# A minibinder on the strand and helix of UPF0102 protein CO173_00725

The binder covered a surface made of an exposed β-strand, the loop leading into it and the neighbouring N-terminal helix. The target was UPF0102 protein CO173_00725, from the Parcubacteria group. The 63-residue starting minibinder paired its own strand with the target's and laid its first helix over the nonpolar side chains alongside.

Target sequence: MDLRRIFGNKAEDLTAKYLQNKGLKIIAKQYRSRFGEIDLIALDGSEVVFVEVKARKTSDFGFPEESVTASKIEKIIAVGDKFLKEKNWLLKPWRIDVVAITFGKTELEFNHIEGVGE

Starting binder: RKAKISTGRINAFSADGDYSRDELELRIEALLFALEEGDYTPEEEKKILENIEKLIKKVEEKQ

Backbone model:
Amino acid sequence: MDLRRIFGNKAEDLTAKYLQNKGLKIIAKQYRSRFGEIDLIALDGSEVVFVEVKARKTSDFGFPEESVTASKIEKIIAVGDKFLKEKNWLLKPWRIDVVAITFGKTELEFNHIEGVGE
Amino acid sequence: RKAKISTGRINAFSADGDYSRDELELRIEALLFALEEGDYTPEEEKKILENIEKLIKKVEEKQ
Repeated sequence: MDLRRIFGNKAEDLTAKYLQNKGLKIIAKQYRSRFGEIDLIALDGSEVVFVEVKARKTSDFGFPEESVTASKIEKIIAVGDKFLKEKNWLLKPWRIDVVAITFGKTELEFNHIEGVGE
Repeated sequence: RKAKISTGRINAFSADGDYSRDELELRIEALLFALEEGDYTPEEEKKILENIEKLIKKVEEKQ
């Protein structure tokens, strides 16, 4: 039996488990609207967290892969606003986070950047 | 104001440690992801697979 085929290996699923172990509650995955897509949506206590997931190799060093473009941030906000309206949560605090998974030679590394674009 | 940054690390070549069931499951999933997406030699892949098997046995011991 091939263990790789038994367990889902998408970066978003791995990130969801990582965040759950940190105490966040995952409430949506790959939430889409006509404005775009958010990889994960979570609750950190009462705060709504929109999560952008990235995967990278250390051999591709030099660029800040944890950063998100202004254009991507605008899309996340637009999609997130639709999500908040659907939940009747427009008064809840919210933020945008990035989780970057880095493949090192001997370690996998999760970098969790809270509050991008603030 | 600076964004808050936190870092978690999972060793690819060691299954050592006393982890909760949730942490063991995370480590198994992360190593499976590494096998699929990482750039490892066949010898490194074999070692990672052996470590995944050890972690799975540890999960079974927590039942």

All structures and outcomes here were computed, and none was measured. Each step added substitutions to the running best and was compared with it.

## The far end of the first helix

The D22N+E37Y variant was predicted to bind more strongly than the starting design, and it became the running best. Binder Glu37 had lain against target Phe103, whereas Tyr37 rested on target Phe7 and Lys10. An aromatic ring plausibly suited that greasy patch better than a carboxylate. Binder Asn22 simply kept the aspartate's backbone hydrogen bond to target Asn21, though the two changes were not tested apart.

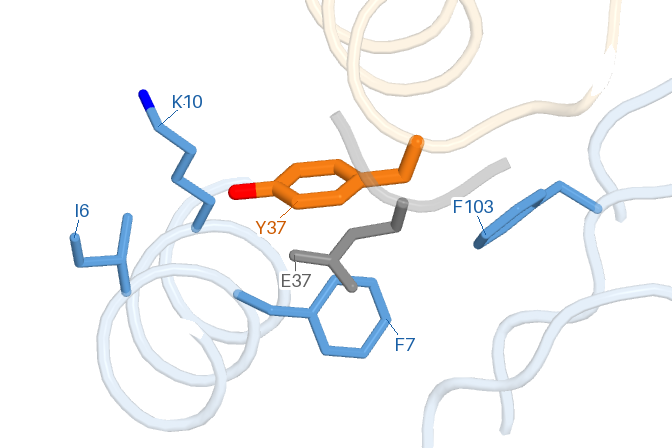
E37Y near target Ile6, Phe7, Lys10 and Phe103, with the old side chain in gray, the new one in orange and target residues in blue. Here and below, any dashes link polar atoms that lie close in one sampled model; the text goes by what most predictions agree on, which may be fewer bonds.

The I5R+T7S+Y37E variant was expected to bind less avidly than the running best, and was dropped. Binder Arg5 gained a salt bridge to target Glu66, but Ser7 lost the threonine's packing on target Glu109 and its hydrogen bond to Asn111. Binder Glu37 touched target Phe7 and Phe103 but gave up Lys10. Either loss may have outweighed the new ion pair.

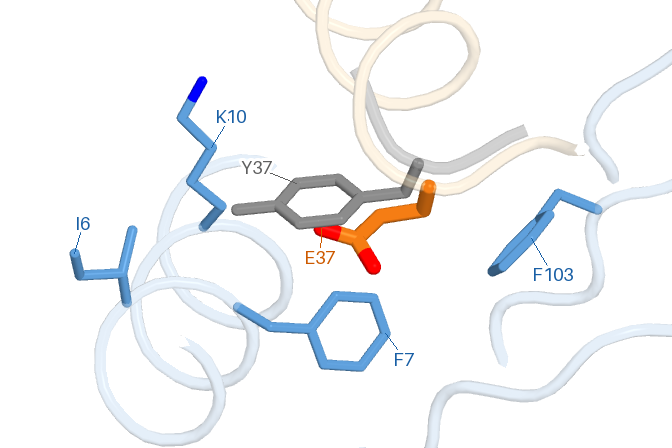
Y37E beside target Ile6, Phe7, Lys10 and Phe103.

## The paired strands and adjoining loops

For R9Y+N11Y+E44W, the prediction was severely impaired binding. Binder Arg9 had formed salt bridges with target Glu107 and Glu109, and binder Glu44 with target Lys105, while Asn11 had hardly made contact. Neutral aromatics could not replace those ion pairs, a plausible cause. The variant could not be placed reliably on the target, so its contacts were unknown.

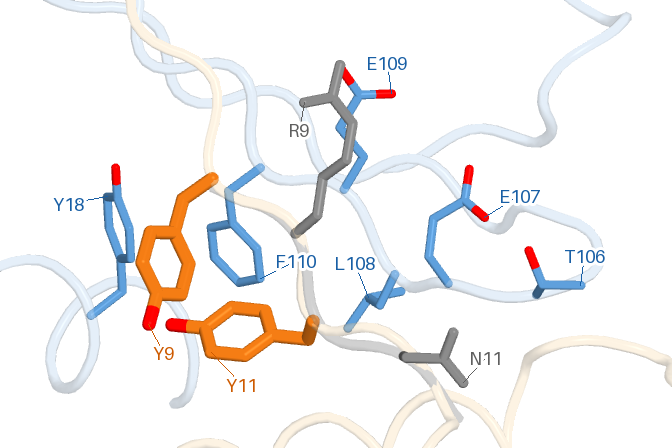
R9Y and N11Y with target Tyr18 and the stretch from Thr106 to Phe110.

Against the running best, I5K+G8F came out stronger in the prediction and was carried forward. Binder Gly8 had offered only a backbone hydrogen bond to target Phe110. Phe8 kept that bond and added a ring against target Tyr18 and Phe110, while Lys5 lay on target Ile113 as the isoleucine had. Filling the space beside two aromatics was the likelier benefit, although it was not isolated.

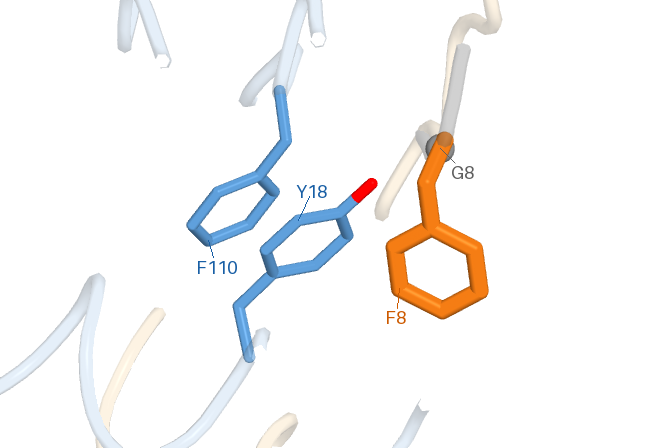
G8F next to target Tyr18 and Phe110.

With A12K+G38M, the binder was predicted to bind less avidly, and neither change was kept. Binder Lys12 retained the backbone bond to target Thr106, hydrogen-bonded to the backbone of Gly104 and Lys105, and packed from Lys105 to Leu108. Met38 reached target Lys57 and Phe103, where glycine had scarcely touched. Binder Phe13 lost target Lys105 and Leu26 lost Asn21, so the added bulk may have shifted the fit.

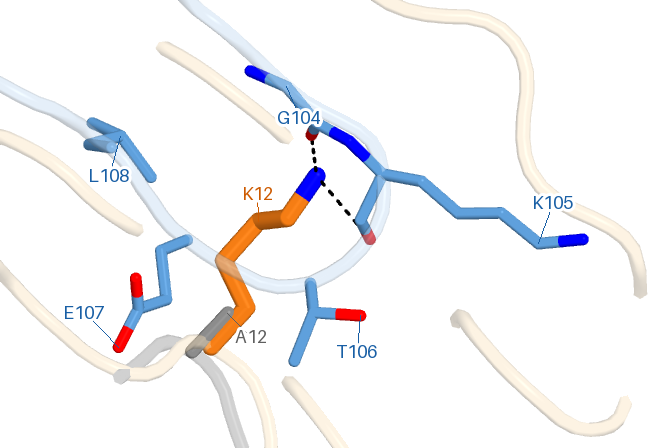
A12K along target residues Gly104 to Leu108.

Put simply, Y40K was predicted to make the binder stick less tightly. Binder Tyr40 had hydrogen-bonded to the backbone of target Gly104 and packed on Lys105, whereas Lys40 only grazed them. The binder also lost its Arg1 salt bridge to target Glu118. A positive charge beside target Lys105 may have been unwelcome, and the tyrosine stayed.

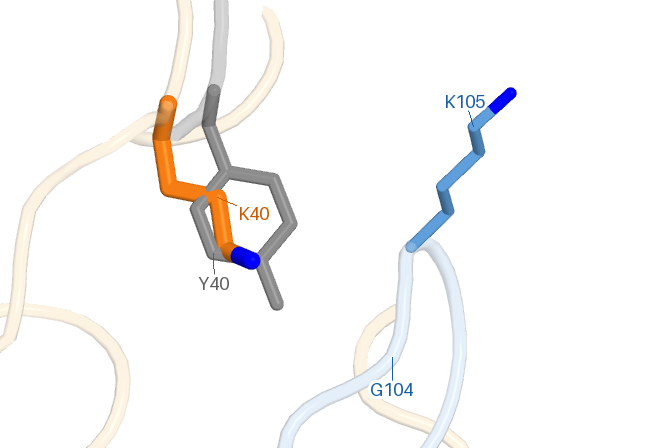
Y40K beside target Gly104 and Lys105.

The S6N+F13L+G38F variant was expected to show much weaker binding than the running best. Binder Asn6 kept the backbone pairing with target His112 and added a hydrogen bond to Glu114, while Leu13 held target Thr106 but lost Lys105. Phe38 pressed on target Phe103, Gly104 and Lys105. Meanwhile, binder Ala30 lost target Leu14 and Phe33 lost Ala11. Bulk at position 38 might have pried the helix away, though three simultaneous changes left the cause open.

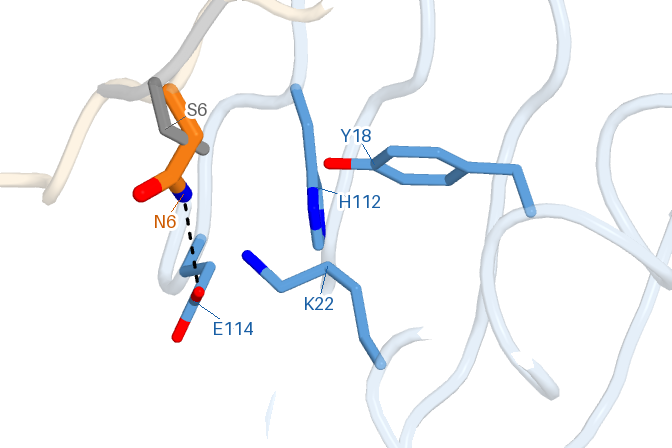
S6N among target Tyr18, Lys22, His112 and Glu114.

The I10W+Y37M variant was predicted to bind far less avidly than the running best. Binder Trp10 kept the backbone bond to target Leu108 and packed on Leu108 and Phe110. Met37 retained target Phe7 and Phe103 but traded Lys10 for Lys57. The contacts did not explain so large a drop; an oversized indole or the missing tyrosine ring could have contributed.

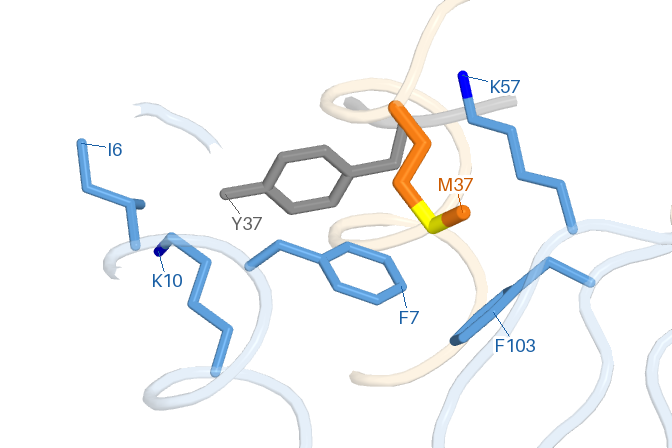
Y37M among target Ile6, Phe7, Lys10, Lys57 and Phe103.

The model's verdict on T7Q was impaired binding. Binder Gln7 still hydrogen-bonded to target Asn111 but lost the packing on Glu109. Threonine is β-branched and favors strands, and its compact shape probably fitted here in a way that neither glutamine nor serine matched.

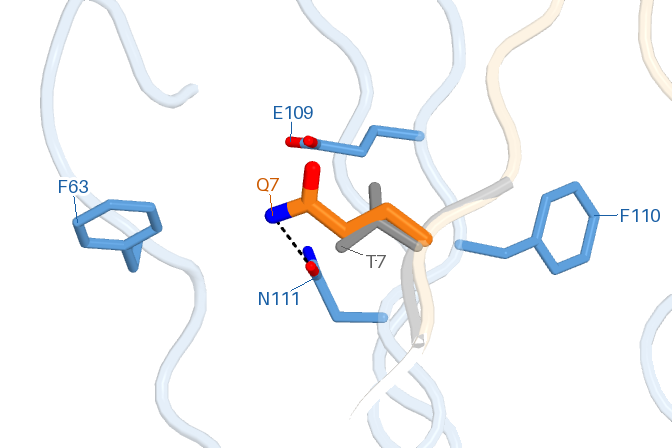
T7Q near target Phe63, Glu109, Phe110 and Asn111.

## The rim and the start of the binder strand

Compared with the running best, A3P+E29A+E45R was computed to bind more strongly, and all three were kept. Binder Pro3, like the alanine, only skimmed target Ile113 to Gly115, and position 45 made no lasting contact before or after. Ala29 settled against target Lys17, whereas Glu29 had merely brushed Leu14. Binder Ala30 also gained target Leu108, though salt bridges to target Glu107 and Glu118 were lost. The smaller residue at 29 may have let the helix seat better, but the credit could not be assigned.

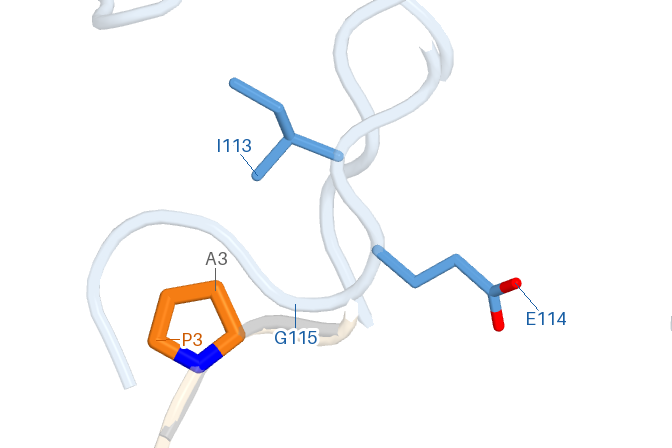
A3P beside target Ile113, Glu114 and Gly115.

With K5E+T7S+Y37E, the binder was expected to bind far less avidly. Binder Lys5 had by then formed a salt bridge with target Glu66, and Glu5 instead put a like charge near Glu65. Ser7 again lost its hold on target Glu109 and Asn111, and Glu37 kept only Phe103, surrendering Phe7, Lys10 and Lys57. The earlier variant with arginine at 5 had suffered less, which suggested charge repulsion, although the backgrounds differed.

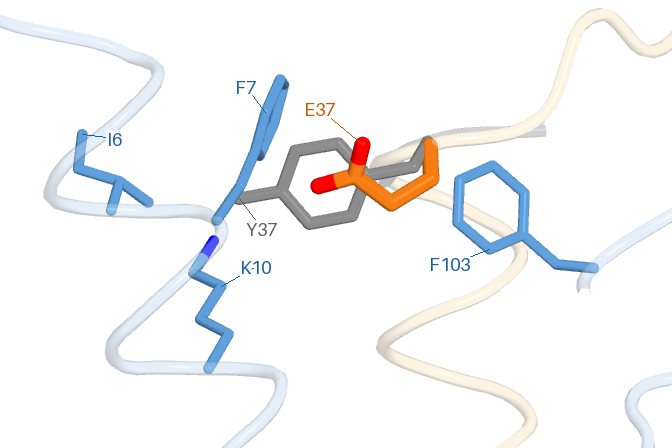
Y37E with target Ile6, Phe7, Lys10 and Phe103.

In short, K4P+T7S was predicted to loosen the binder's grip. Binder Pro4 preserved the lysine's backbone bond and packing with target Glu114. Ser7 once more made only glancing contact with target Glu109 and Asn111, and binder Ala30 lost target Leu108. The serine was the recurring suspect, though proline could also have strained the strand.

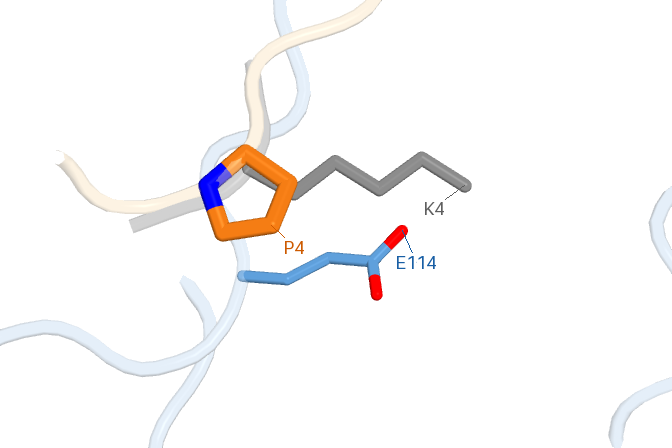
K4P against target Glu114.

## The loop after the strand and the nonpolar core

The A12L variant was expected to show stronger binding, and it became the running best. Binder Leu12 kept the backbone bond to target Thr106 and added packing on Thr106 and Glu107. The salt bridge from binder Arg9 to target Glu107 returned, and binder Phe33 reached target Leu108 as Ala30 left it. A branched, nonpolar side chain may have steadied this end of the strand pairing.

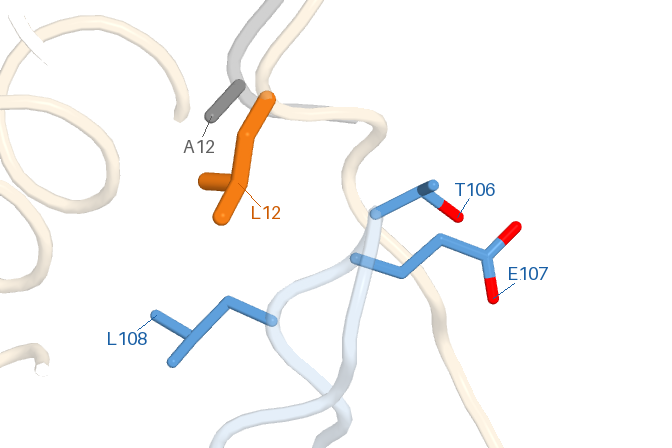
A12L beside target Thr106, Glu107 and Leu108.

The L12M+N22L variant was computed to bind less avidly than the running best. Binder Met12 made the same contacts as leucine, and position 22 remained marginal near target Asn21. However, binder Ile10 lost target Phe110 and Phe33 lost Leu108. Methionine, flexible like the lysine tried earlier, may have braced the region less well, but neither was tested alone.

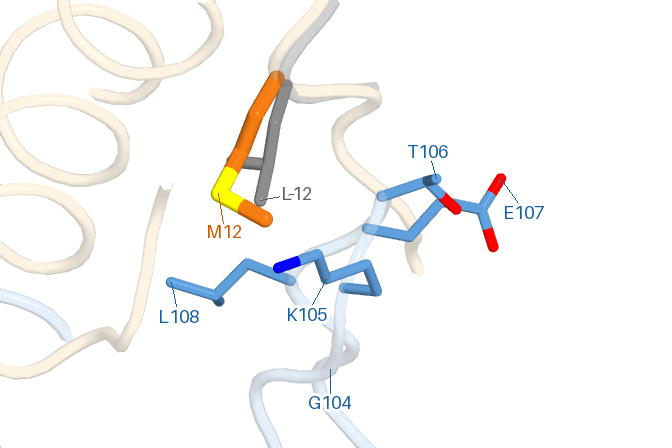
L12M along target residues Gly104 to Leu108.

For L26V+F33I, the model pointed to impaired binding. Binder Val26 kept the leucine's contacts with target Lys17, Tyr18 and Asn21. Phe33 had spanned target Phe7, Lys10, Ala11, Leu14, Phe103 and Leu108, but Ile33 missed Ala11 and Leu108, and binder Tyr37 lost Phe103. Isoleucine probably underfilled the pocket, and two β-branched residues may also have suited the helix poorly.

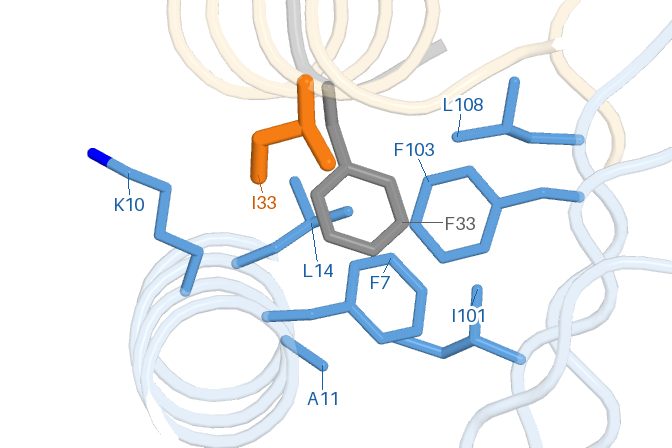
F33I among target Phe7, Lys10, Ala11, Leu14, Ile101, Phe103 and Leu108.

Against the running best, I10V+Y40I was equivalent in predicted binding and was not adopted. Binder Val10 kept the backbone bond to target Leu108 but lost Phe110, while Ile40 gave up the bond to Gly104 and made no lasting contact. Binder Ser6 regained a hydrogen bond to target Lys22. The Tyr40 bond thus seemed dispensable here, hinting that lysine's earlier cost came from more than losing it.

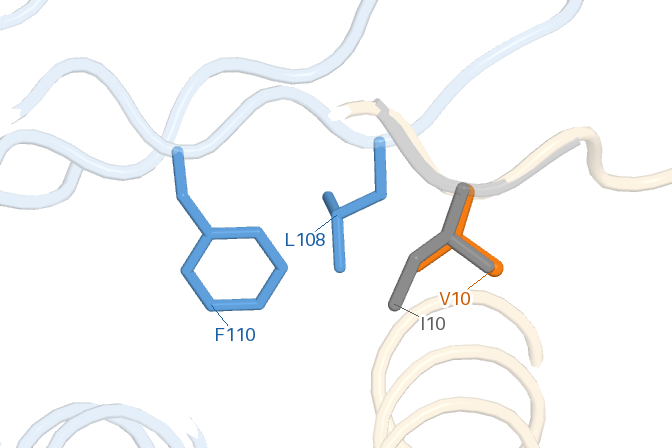
I10V next to target Leu108 and Phe110.

## What the target wants

The best design overall carried A3P+I5K+G8F+A12L+D22N+E29A+E37Y+E45R. It was predicted to bind far better than the start, with a confidently modelled interface.

Final binder: RKPKKSTFRINLFSADGDYSRNELELRIAALLFALEYGDYTPEERKKILENIEKLIKKVEEKQ

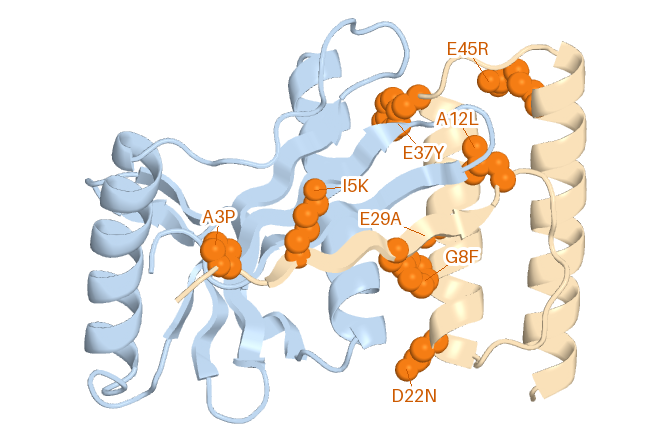
The final complex, with the target in pale blue, the binder in pale orange and side chains that differ from the start as orange spheres.

The predictions favored a binder strand paired through its backbone at positions 4, 6, 8, 10 and 12 with the target from Glu114 back to Thr106. Along it they favored Lys5 near the target's acidic residues, Thr7 at target Glu109 and Asn111, Phe8 against Tyr18 and Phe110, and Arg9 between Glu107 and Glu109. Position 10 suited a modest aliphatic side chain, and position 12 suited leucine. On the binder helix, they favored aromatic Phe33 and Tyr37 over the patch around target Phe7, Lys10 and Phe103, with Leu26 and a small Ala29 by target Lys17.

The clearest things to avoid were glutamine at binder position 7 and lysine at 40, each unfavorable alone. On the weaker evidence of combined substitutions, the predictions also disfavored acids at 5 or 37, serine at 7, tryptophan at 10, bulk at 38, a smaller residue at 33, and removing the charges at 9 and 44.